The target is a bacterial hydrogenase maturation protease: MIPNQEKNTQPSVLVIGYGNTLRSDDGVGQQVATLVEEWKLPYIRSYAVHQLTPELAAELATVQRAIFIDAYPESTTVQVYPLTDEVPETTNCLGHTSNPRSLLTLAKQVYGVAPAAWWVLIPAVNFDFGEQFSPTTQAAIAVALEKIKQLVSEF

The starting design is a 64-residue minibinder: PSREERREYLERAIKDMIALMAKMRPVMKRLAREGDRETFNTIFDRYLFAEEVLASEQEQLAAL

Computed backbone of the complex, before any changes:
């Protein structure tokens, strides 16, 4: 009898927090991803990365849900946008080449499938060289964590 | 991580990126043939980014 028999399943949720940790608030996506990993939920894999590099598309094709976390200078509140195969009428998050929509397109075009996905955008006001979060961004971390908890808990 | 662990990581990462780029090329050809310019541009921008990542990985490996 194998004492530690694992089911042959993969994590169902991939969390990717991205940004530049040397640019103050621009590092907040990575900080939130690190805090999500500390939840120790076996169905969640959480990465803190500098950029949304193309090889992430392969892992995206293996999960059911993905959550992308980034700094957002154009709002004072945490924003959550669904990123699906269908074009959401309520979002104008036109992509920079490294945005999550283009990465999901890569996954779908190369691997044939992409997960249901959300973009969690955290208010950010200071992008100067540094590693400290502004009070605005710091206060938004707890709100972002609650939004992510709802996304992963509600199926 | 040791120099040997970094070498193994970089060699694997380079191989995987080359394989991804090889899969992306026929996708771009198909999208161009179909006239899907928006999707083609999206994949092409990702291909250019893959080239940058690959070059960086190759430079890091050469420096070991």
């Amino acid at each position: 009898m194998i004492p530690n028999q694992e089911k042959n399943t993969q994590p169902s949720v991939l969390v990717i927090g991205y940004g530049n940790t040397l640019r103050s608030d621009d590092g907040v996506g990575q900080q939130v991803a690190t805090l999500v990993e500390e939840w120790k939920l076996p169905y969640i894999r959480s990465y803190a990365v500098h950029q949304l590099t193309p090889e992430l598309a392969a892992e995206l094709a293996t999960v059911q849900r993905a959550i992308f976390i980034d700094a957002y200078p154009e709002s004072t509140t945490v924003q959550v946008y669904p990123l699906t195969d269908e074009v959401p009428e309520t979002t104008n998050c036109l992509g920079h080449t490294s945005n999550p929509r283009s990465l999901l397109t890569l996954a779908k075009q190369v691997y044939g499938v992409a997960p249901a996905a959300w973009w969690v955008l955290i208010p950010a006001v200071n992008f100067d060289f540094g590693e400290q979060f502004s009070p605005t961004t710091q206060a938004a971390i707890a709100v972002a964590l609650e939004k992510i908890k709802q996304l992963v808990s509600e199926f | 991580p040791s120099r040997e662990e970094r070498r193994e990581y970089l060699e694997r990462a380079i191989k995987d990126m080359i394989a991804l780029m090889a899969k992306m090329r026929p996708v771009m050809k198909r999208l161009a043939r179909e006239g899907d310019r928006e999707t083609f541009n999206t994949i092409f921008d990702r291909y250019l980014f893959a080239e940058e990542v690959l070059a960086s990985e190759q430079e890091q490996l050469a420096a070991l």

Two binder helices lie across the site. One part of it runs from Gln51 to Glu55 on the target and includes the nonpolar ring of Pro54. The other comprises a loop around Ser98 and a helical stretch from Ser102 to Tyr111. All structures and binding effects described here are inferred by computation, not observed in experiments. Each trial is compared with the baseline, the best design up to that point.

## Trial 1: Met24Leu and Phe49Ile

Met24, on the binder's first helix, packs against target Leu106. Phe49, on the second helix, covers target Gln51, Thr53 and Pro54. With Met24Leu and Phe49Ile together, predicted binding is greatly reduced, and no reliable complex emerges. Both swaps stay hydrophobic but introduce branched side chains, so shape may be the problem. Their separate effects are unknown.

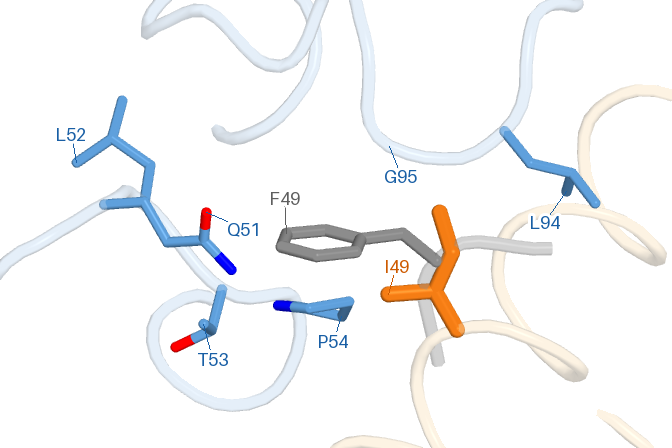
Phe49Ile near target Gln51, Thr53 and Pro54, with the old side chain in gray, the new one in orange and target residues in blue. These views use one predicted model apiece and draw its polar contacts as dashes; the text follows the consensus of the predictions, so the two can differ.

## Trial 2: Leu20Phe

Leu20Phe enlarges a first-helix residue that rests on target Pro54 and Tyr111. Predicted binding is reduced. The ring also reaches target Glu55, Ala57, Leu106 and Val110, but binder Lys23 leaves Val110, and binder Arg46 loses its hydrogen bonds to the backbone of target Leu52 and Asn99. The ring probably gains its contacts by shifting the rest of the interface.

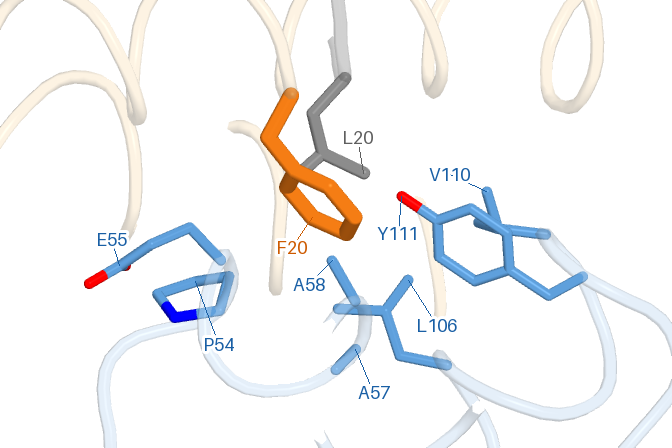
Leu20Phe among target Pro54, Glu55, Leu106, Val110 and Tyr111.

## Trial 3: Ala50Tyr

Ala50, on the second helix, sets its methyl group against target Pro54. Ala50Tyr sharply reduces predicted binding and leaves the binder without a dependable placement. The helix likely passes too close to the proline to admit a large ring.

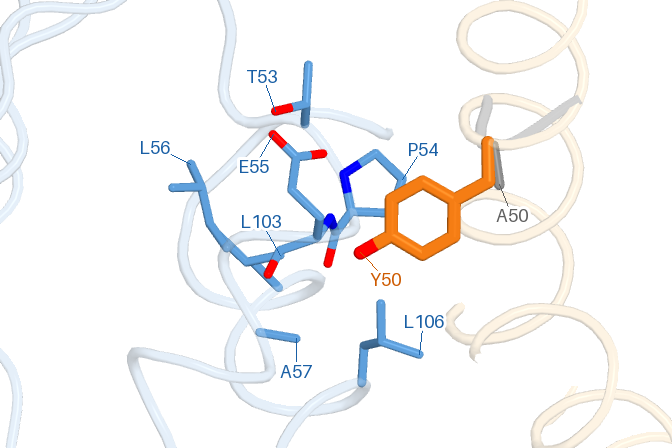
Ala50Tyr laid onto the earlier design's pose, near target Pro54, Leu103 and Leu106.

## Trial 4: Phe49Thr

Phe49Thr replaces the ring over target Gln51, Thr53 and Pro54 with a small polar group. The result is a large reduction in predicted binding, and the model cannot settle on a bound arrangement. Threonine probably covers too little of this surface, and its branching near the backbone suits a helix poorly.

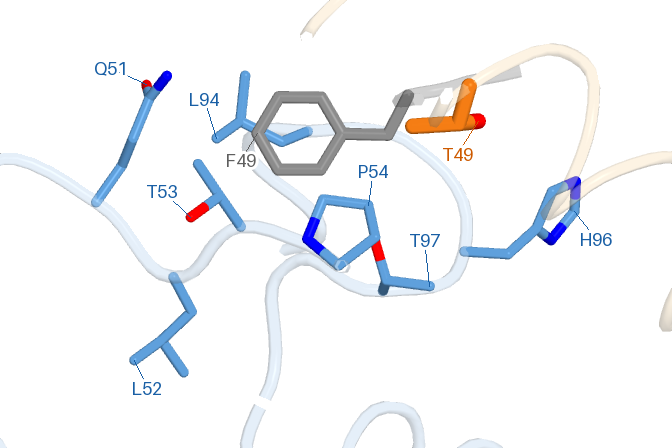
Phe49Thr beside target Gln51, Thr53 and Pro54.

## Trial 5: Val27Ser

Val27, on the first helix, packs against target Gln109. Under Val27Ser, predicted binding falls steeply, and the docking becomes uncertain. Although glutamine has a polar tip, its carbon stem can support nonpolar packing, which the smaller, polar serine may fail to supply.

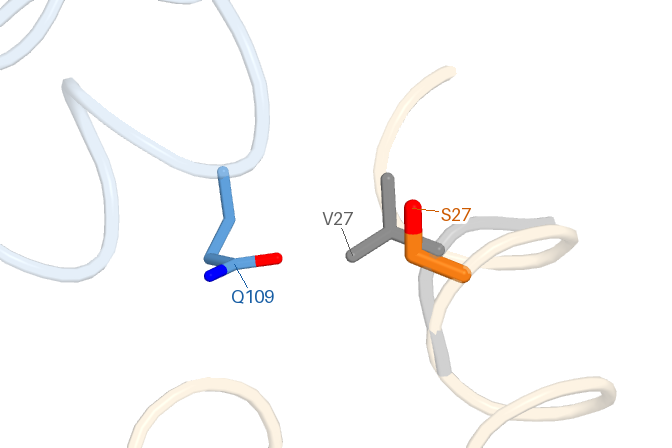
Val27Ser laid onto the earlier design's pose, next to target Gln109.

## Trial 6: Arg30Gln and Ala50Tyr

Arg30Gln shortens a first-helix residue that hydrogen-bonds to target Gln109, and Ala50Tyr again replaces the methyl group on target Pro54. Predicted binding is heavily reduced, with no trustworthy structure for the complex. Ala50Tyr does this alone, so the trial shows only that Arg30Gln does not rescue it.

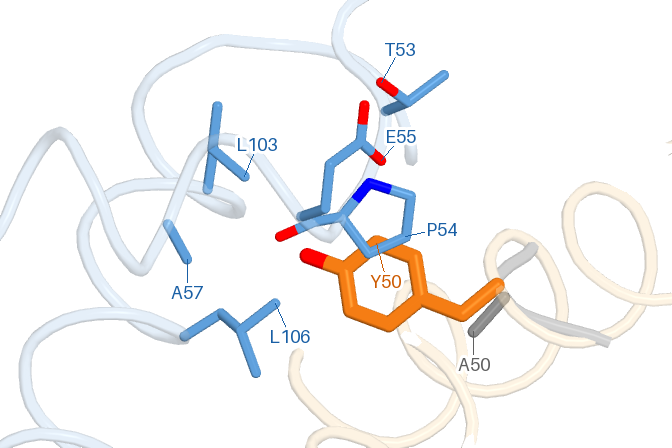
Ala50Tyr laid onto the earlier design's pose, near target Thr53, Pro54 and Leu106.

## Trial 7: Glu57Arg

Glu57Arg reverses the charge of a second-helix residue that has no consistent contact with the target. Predicted binding is improved, and this design becomes the baseline. Arg57 forms a salt bridge with target Glu55, while binder Met17 gains packing on Pro54 and binder Leu20 on Glu55. Replacing a like charge with a long, oppositely charged side chain probably draws this end of the interface together.

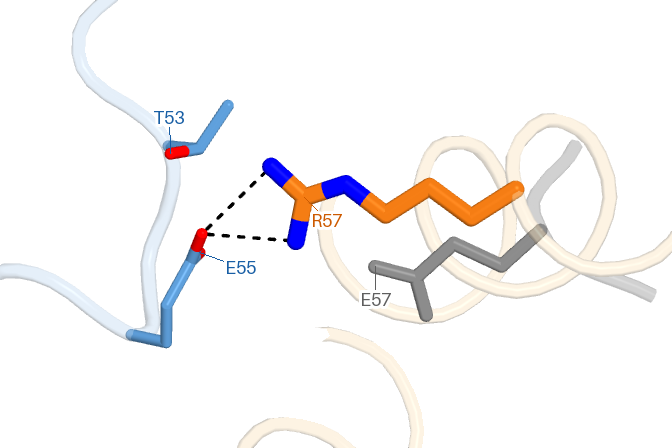
Glu57Arg with target Thr53 and Glu55.

## Trial 8: Leu31Met

Leu31, on the first helix, only grazes target Gln109. The swap Leu31Met reduces predicted binding. Methionine makes the same marginal contact, and neighboring binder Arg30 loses its hydrogen bond to Gln109. The more flexible side chain may disturb the local packing that positions Arg30.

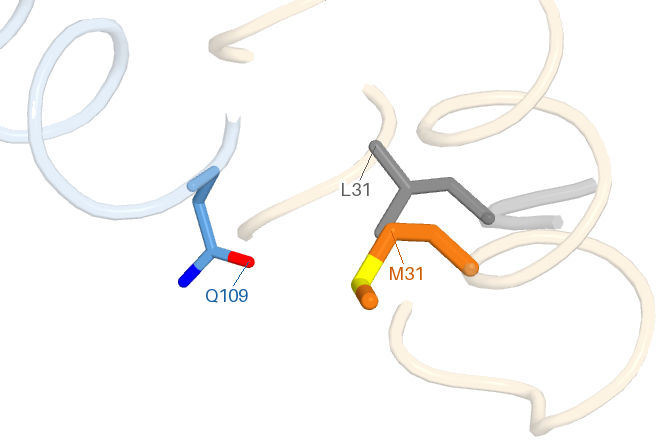
Leu31Met near target Gln109.

## Trial 9: Arg46Glu and Phe49His

Arg46Glu and Phe49His both lie on the second helix. In the current baseline, Arg46 hydrogen-bonds to target Ser102 and to the backbone of Leu52, His96 and Asn99, and it packs on Leu103 and Leu106. Phe49 touches target Gln51, Thr53, Pro54, His96 and Thr97. Together, the swaps greatly improve predicted binding, and both join Arg57 in the baseline.

Glu46 hydrogen-bonds to target Ser98 and Ser102 and packs against them and Leu106. His49 lies on target Thr53, Pro54, Thr97 and Ser98, and it also hydrogen-bonds to Ser98. Histidine keeps a flat ring, which the isoleucine and threonine tried here lack, and adds polar atoms that plausibly suit the loop. Neither swap is tested alone, so the credit belongs to the pair.

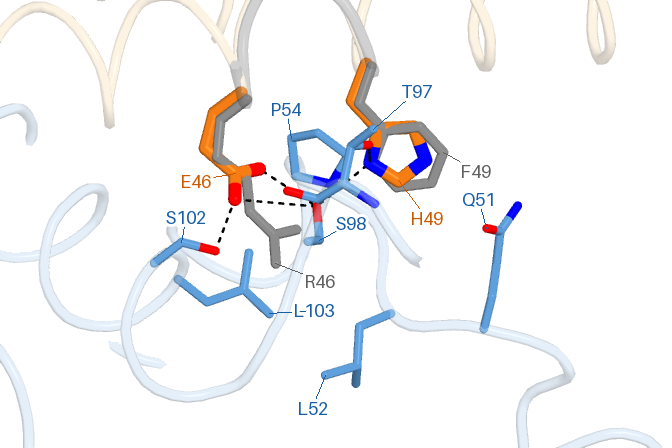
Arg46Glu and Phe49His near target Pro54, Thr97, Ser98 and Ser102.

## Trial 10: Thr42Val

Thr42, on the second helix, rests against target Ser102 and Thr105. Thr42Val exchanges its hydroxyl for a methyl group and leaves predicted binding essentially unchanged, so the baseline keeps threonine. Valine retains both contacts and also touches target Pro88. The shared shape of the two residues seems to matter more than their polarity.

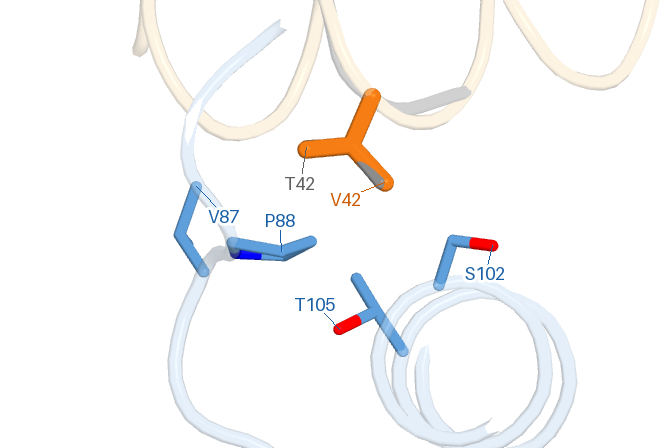
Thr42Val near target Pro88, Ser102 and Thr105, with the old binder laid onto the new pose.

## Trial 11: Glu46Leu

Glu46Leu removes the carboxylate that hydrogen-bonds to target Ser98 and Ser102, at a position that also contacts Leu106. Predicted binding is about the same, and Glu46 stays. Leucine packs on the same target residues without the hydrogen bonds, and binder Leu20 now reaches Leu106. Either those bonds contribute little or nonpolar packing makes up for them.

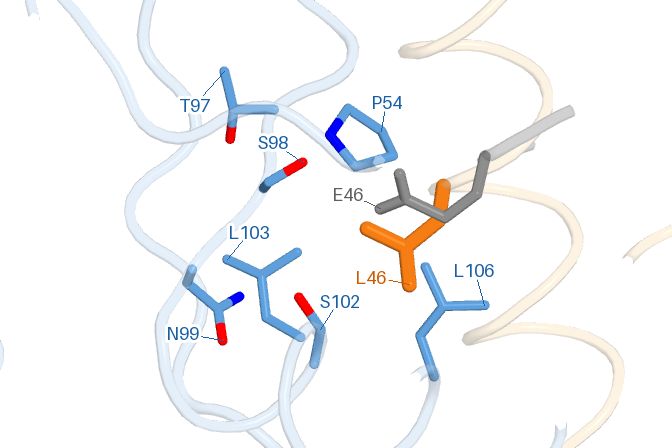
Glu46Leu among target Ser98, Ser102 and Leu106.

## Trial 12: Ala50Val

Ala50Val adds modest bulk where the binder meets target Pro54. Predicted binding is much reduced. Valine still touches the proline, but the salt bridge from binder Arg57 to target Glu55 disappears, as does the packing of binder Met17 on Pro54 and Leu20 on Glu55. Taken with the tyrosine result, this suggests that extra volume here pushes the binder away.

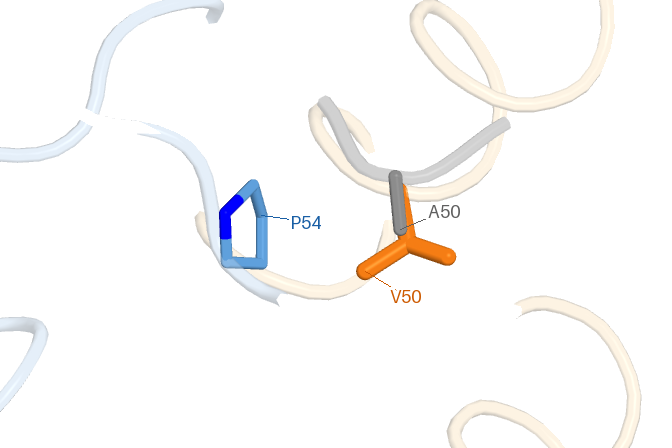
Ala50Val against target Pro54.

## Trial 13: Ser2Thr

Ser2 lies in a loop at the binder's N-terminus and has no lasting contact with the target. Ser2Thr makes no appreciable difference to predicted binding and is not kept. Threonine likewise stays clear of the interface.

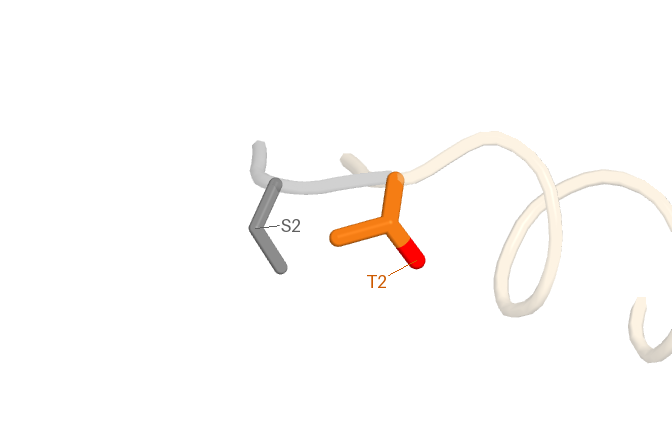
Ser2Thr, with no target residue close enough to be drawn.

## Trial 14: Glu46Met

Glu46Met puts a flexible, nonpolar chain in place of the glutamate that hydrogen-bonds to target Ser98 and Ser102 and packs on Leu106. Predicted binding holds roughly level, and the baseline stands. Methionine contacts target Pro54, Ser102, Leu103 and Leu106, while binder His49 loses touch with Thr53. Glutamate, leucine and methionine perform alike, which suggests that filling this space matters more than carrying a negative charge.

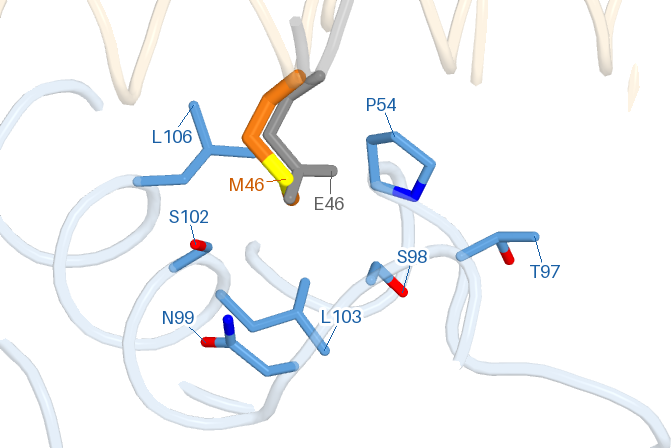
Glu46Met among target Pro54, Ser102, Leu103 and Leu106.

## Trial 15: Asn41Asp

Asn41Asp adds a negative charge at a second-helix position with no stable target contact. Predicted binding is effectively unchanged, and Asn41 remains. Aspartate finds no partner on the target either, which probably explains why the charge has so little effect.

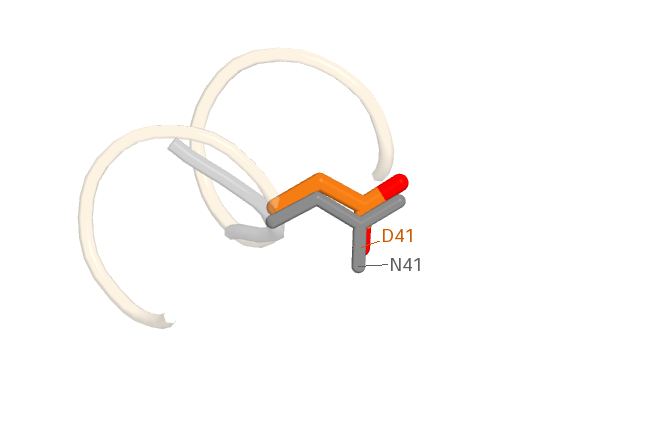
Asn41Asp, with no target residue near enough to appear.

## Trial 16: Leu20Arg and Arg30Glu

Leu20 now packs against target Pro54, Glu55 and Tyr111, and Arg30 hydrogen-bonds to target Gln109. Combining Leu20Arg with Arg30Glu greatly reduces predicted binding, and no credible complex is obtained. Arginine may be too long and too polar for the leucine's place, while the shorter glutamate may not reach Gln109. Either or both could be responsible.

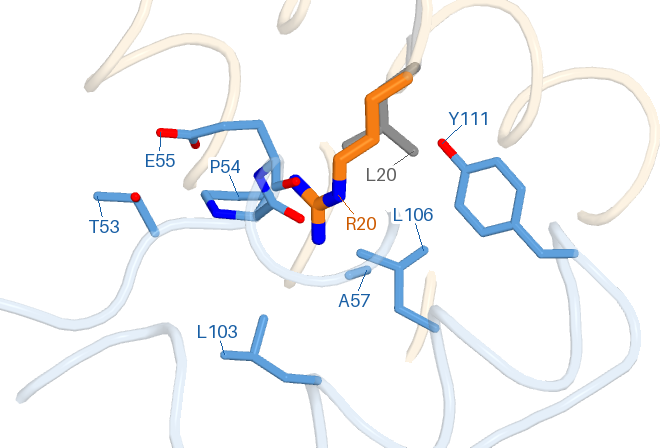
Leu20Arg laid onto the earlier design's pose, near target Pro54, Glu55 and Tyr111.

## Trial 17: Leu20His

Leu20His places a polar ring where leucine meets target Pro54, Glu55 and Tyr111. A large reduction in predicted binding follows. Histidine keeps those contacts and adds hydrogen bonds to Tyr111 and the Pro54 backbone. However, binder Met17 loses contact with target Pro54, Lys23 with Val110, and His49 with Thr53. As with phenylalanine, the ring appears to displace other contacts, and burying polar atoms may add to the cost.

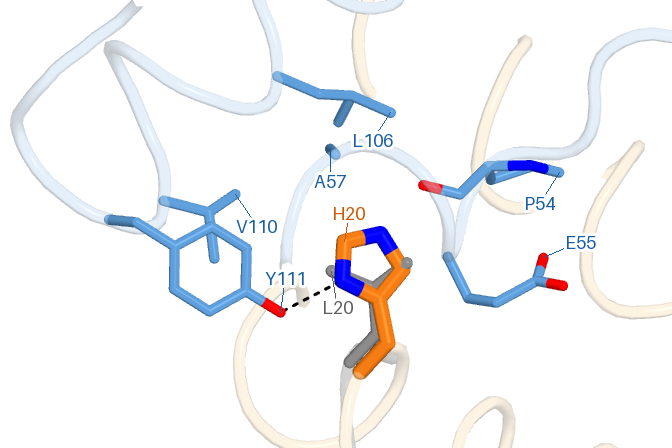
Leu20His among target Pro54, Glu55, Val110 and Tyr111.

## The final design and its interface

The best design comes from trial 9 and carries Arg46Glu, Phe49His and Glu57Arg. Its predicted binding is greatly improved over the start, and its interface is modelled with confidence.

The final sequence is: PSREERREYLERAIKDMIALMAKMRPVMKRLAREGDRETFNTIFDEYLHAEEVLASRQEQLAAL

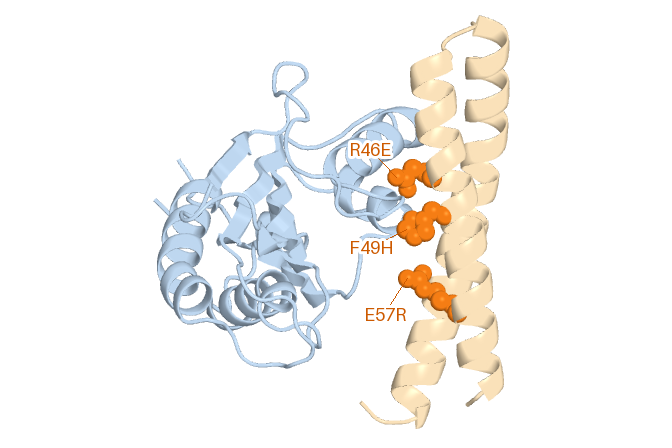
The whole final complex, with the target in pale blue, the binder in pale orange and the side chains that differ from the start as orange spheres.

Around target Pro54, the predictions favor a close, nonpolar fit, with leucine at binder position 20 and alanine at 50. They disfavor phenylalanine or histidine at 20, even when these add contacts, and valine or tyrosine at 50. Binder Met17 and Val53 complete this patch. Beside it, arginine is preferred to glutamate at 57, where it pairs with target Glu55.

Near target Ser98 and Ser102, the favored combination is histidine at binder position 49 with glutamate, leucine or methionine at 46. A flat ring at 49 appears important, and threonine is best avoided there.

Along the target helix, binder Lys23, Met24, Val27, Thr39, Thr42 and Ile43 provide the packing, and Arg30 hydrogen-bonds to target Gln109. The predictions favor valine over serine at 27 and leucine over methionine at 31, and they accept threonine or valine at 42. Small changes at positions 2 and 41, away from the target, offer no predicted gain. Overall, the models favor snug nonpolar packing with complementary polar groups at its edges, and they disfavor new contacts that displace existing ones.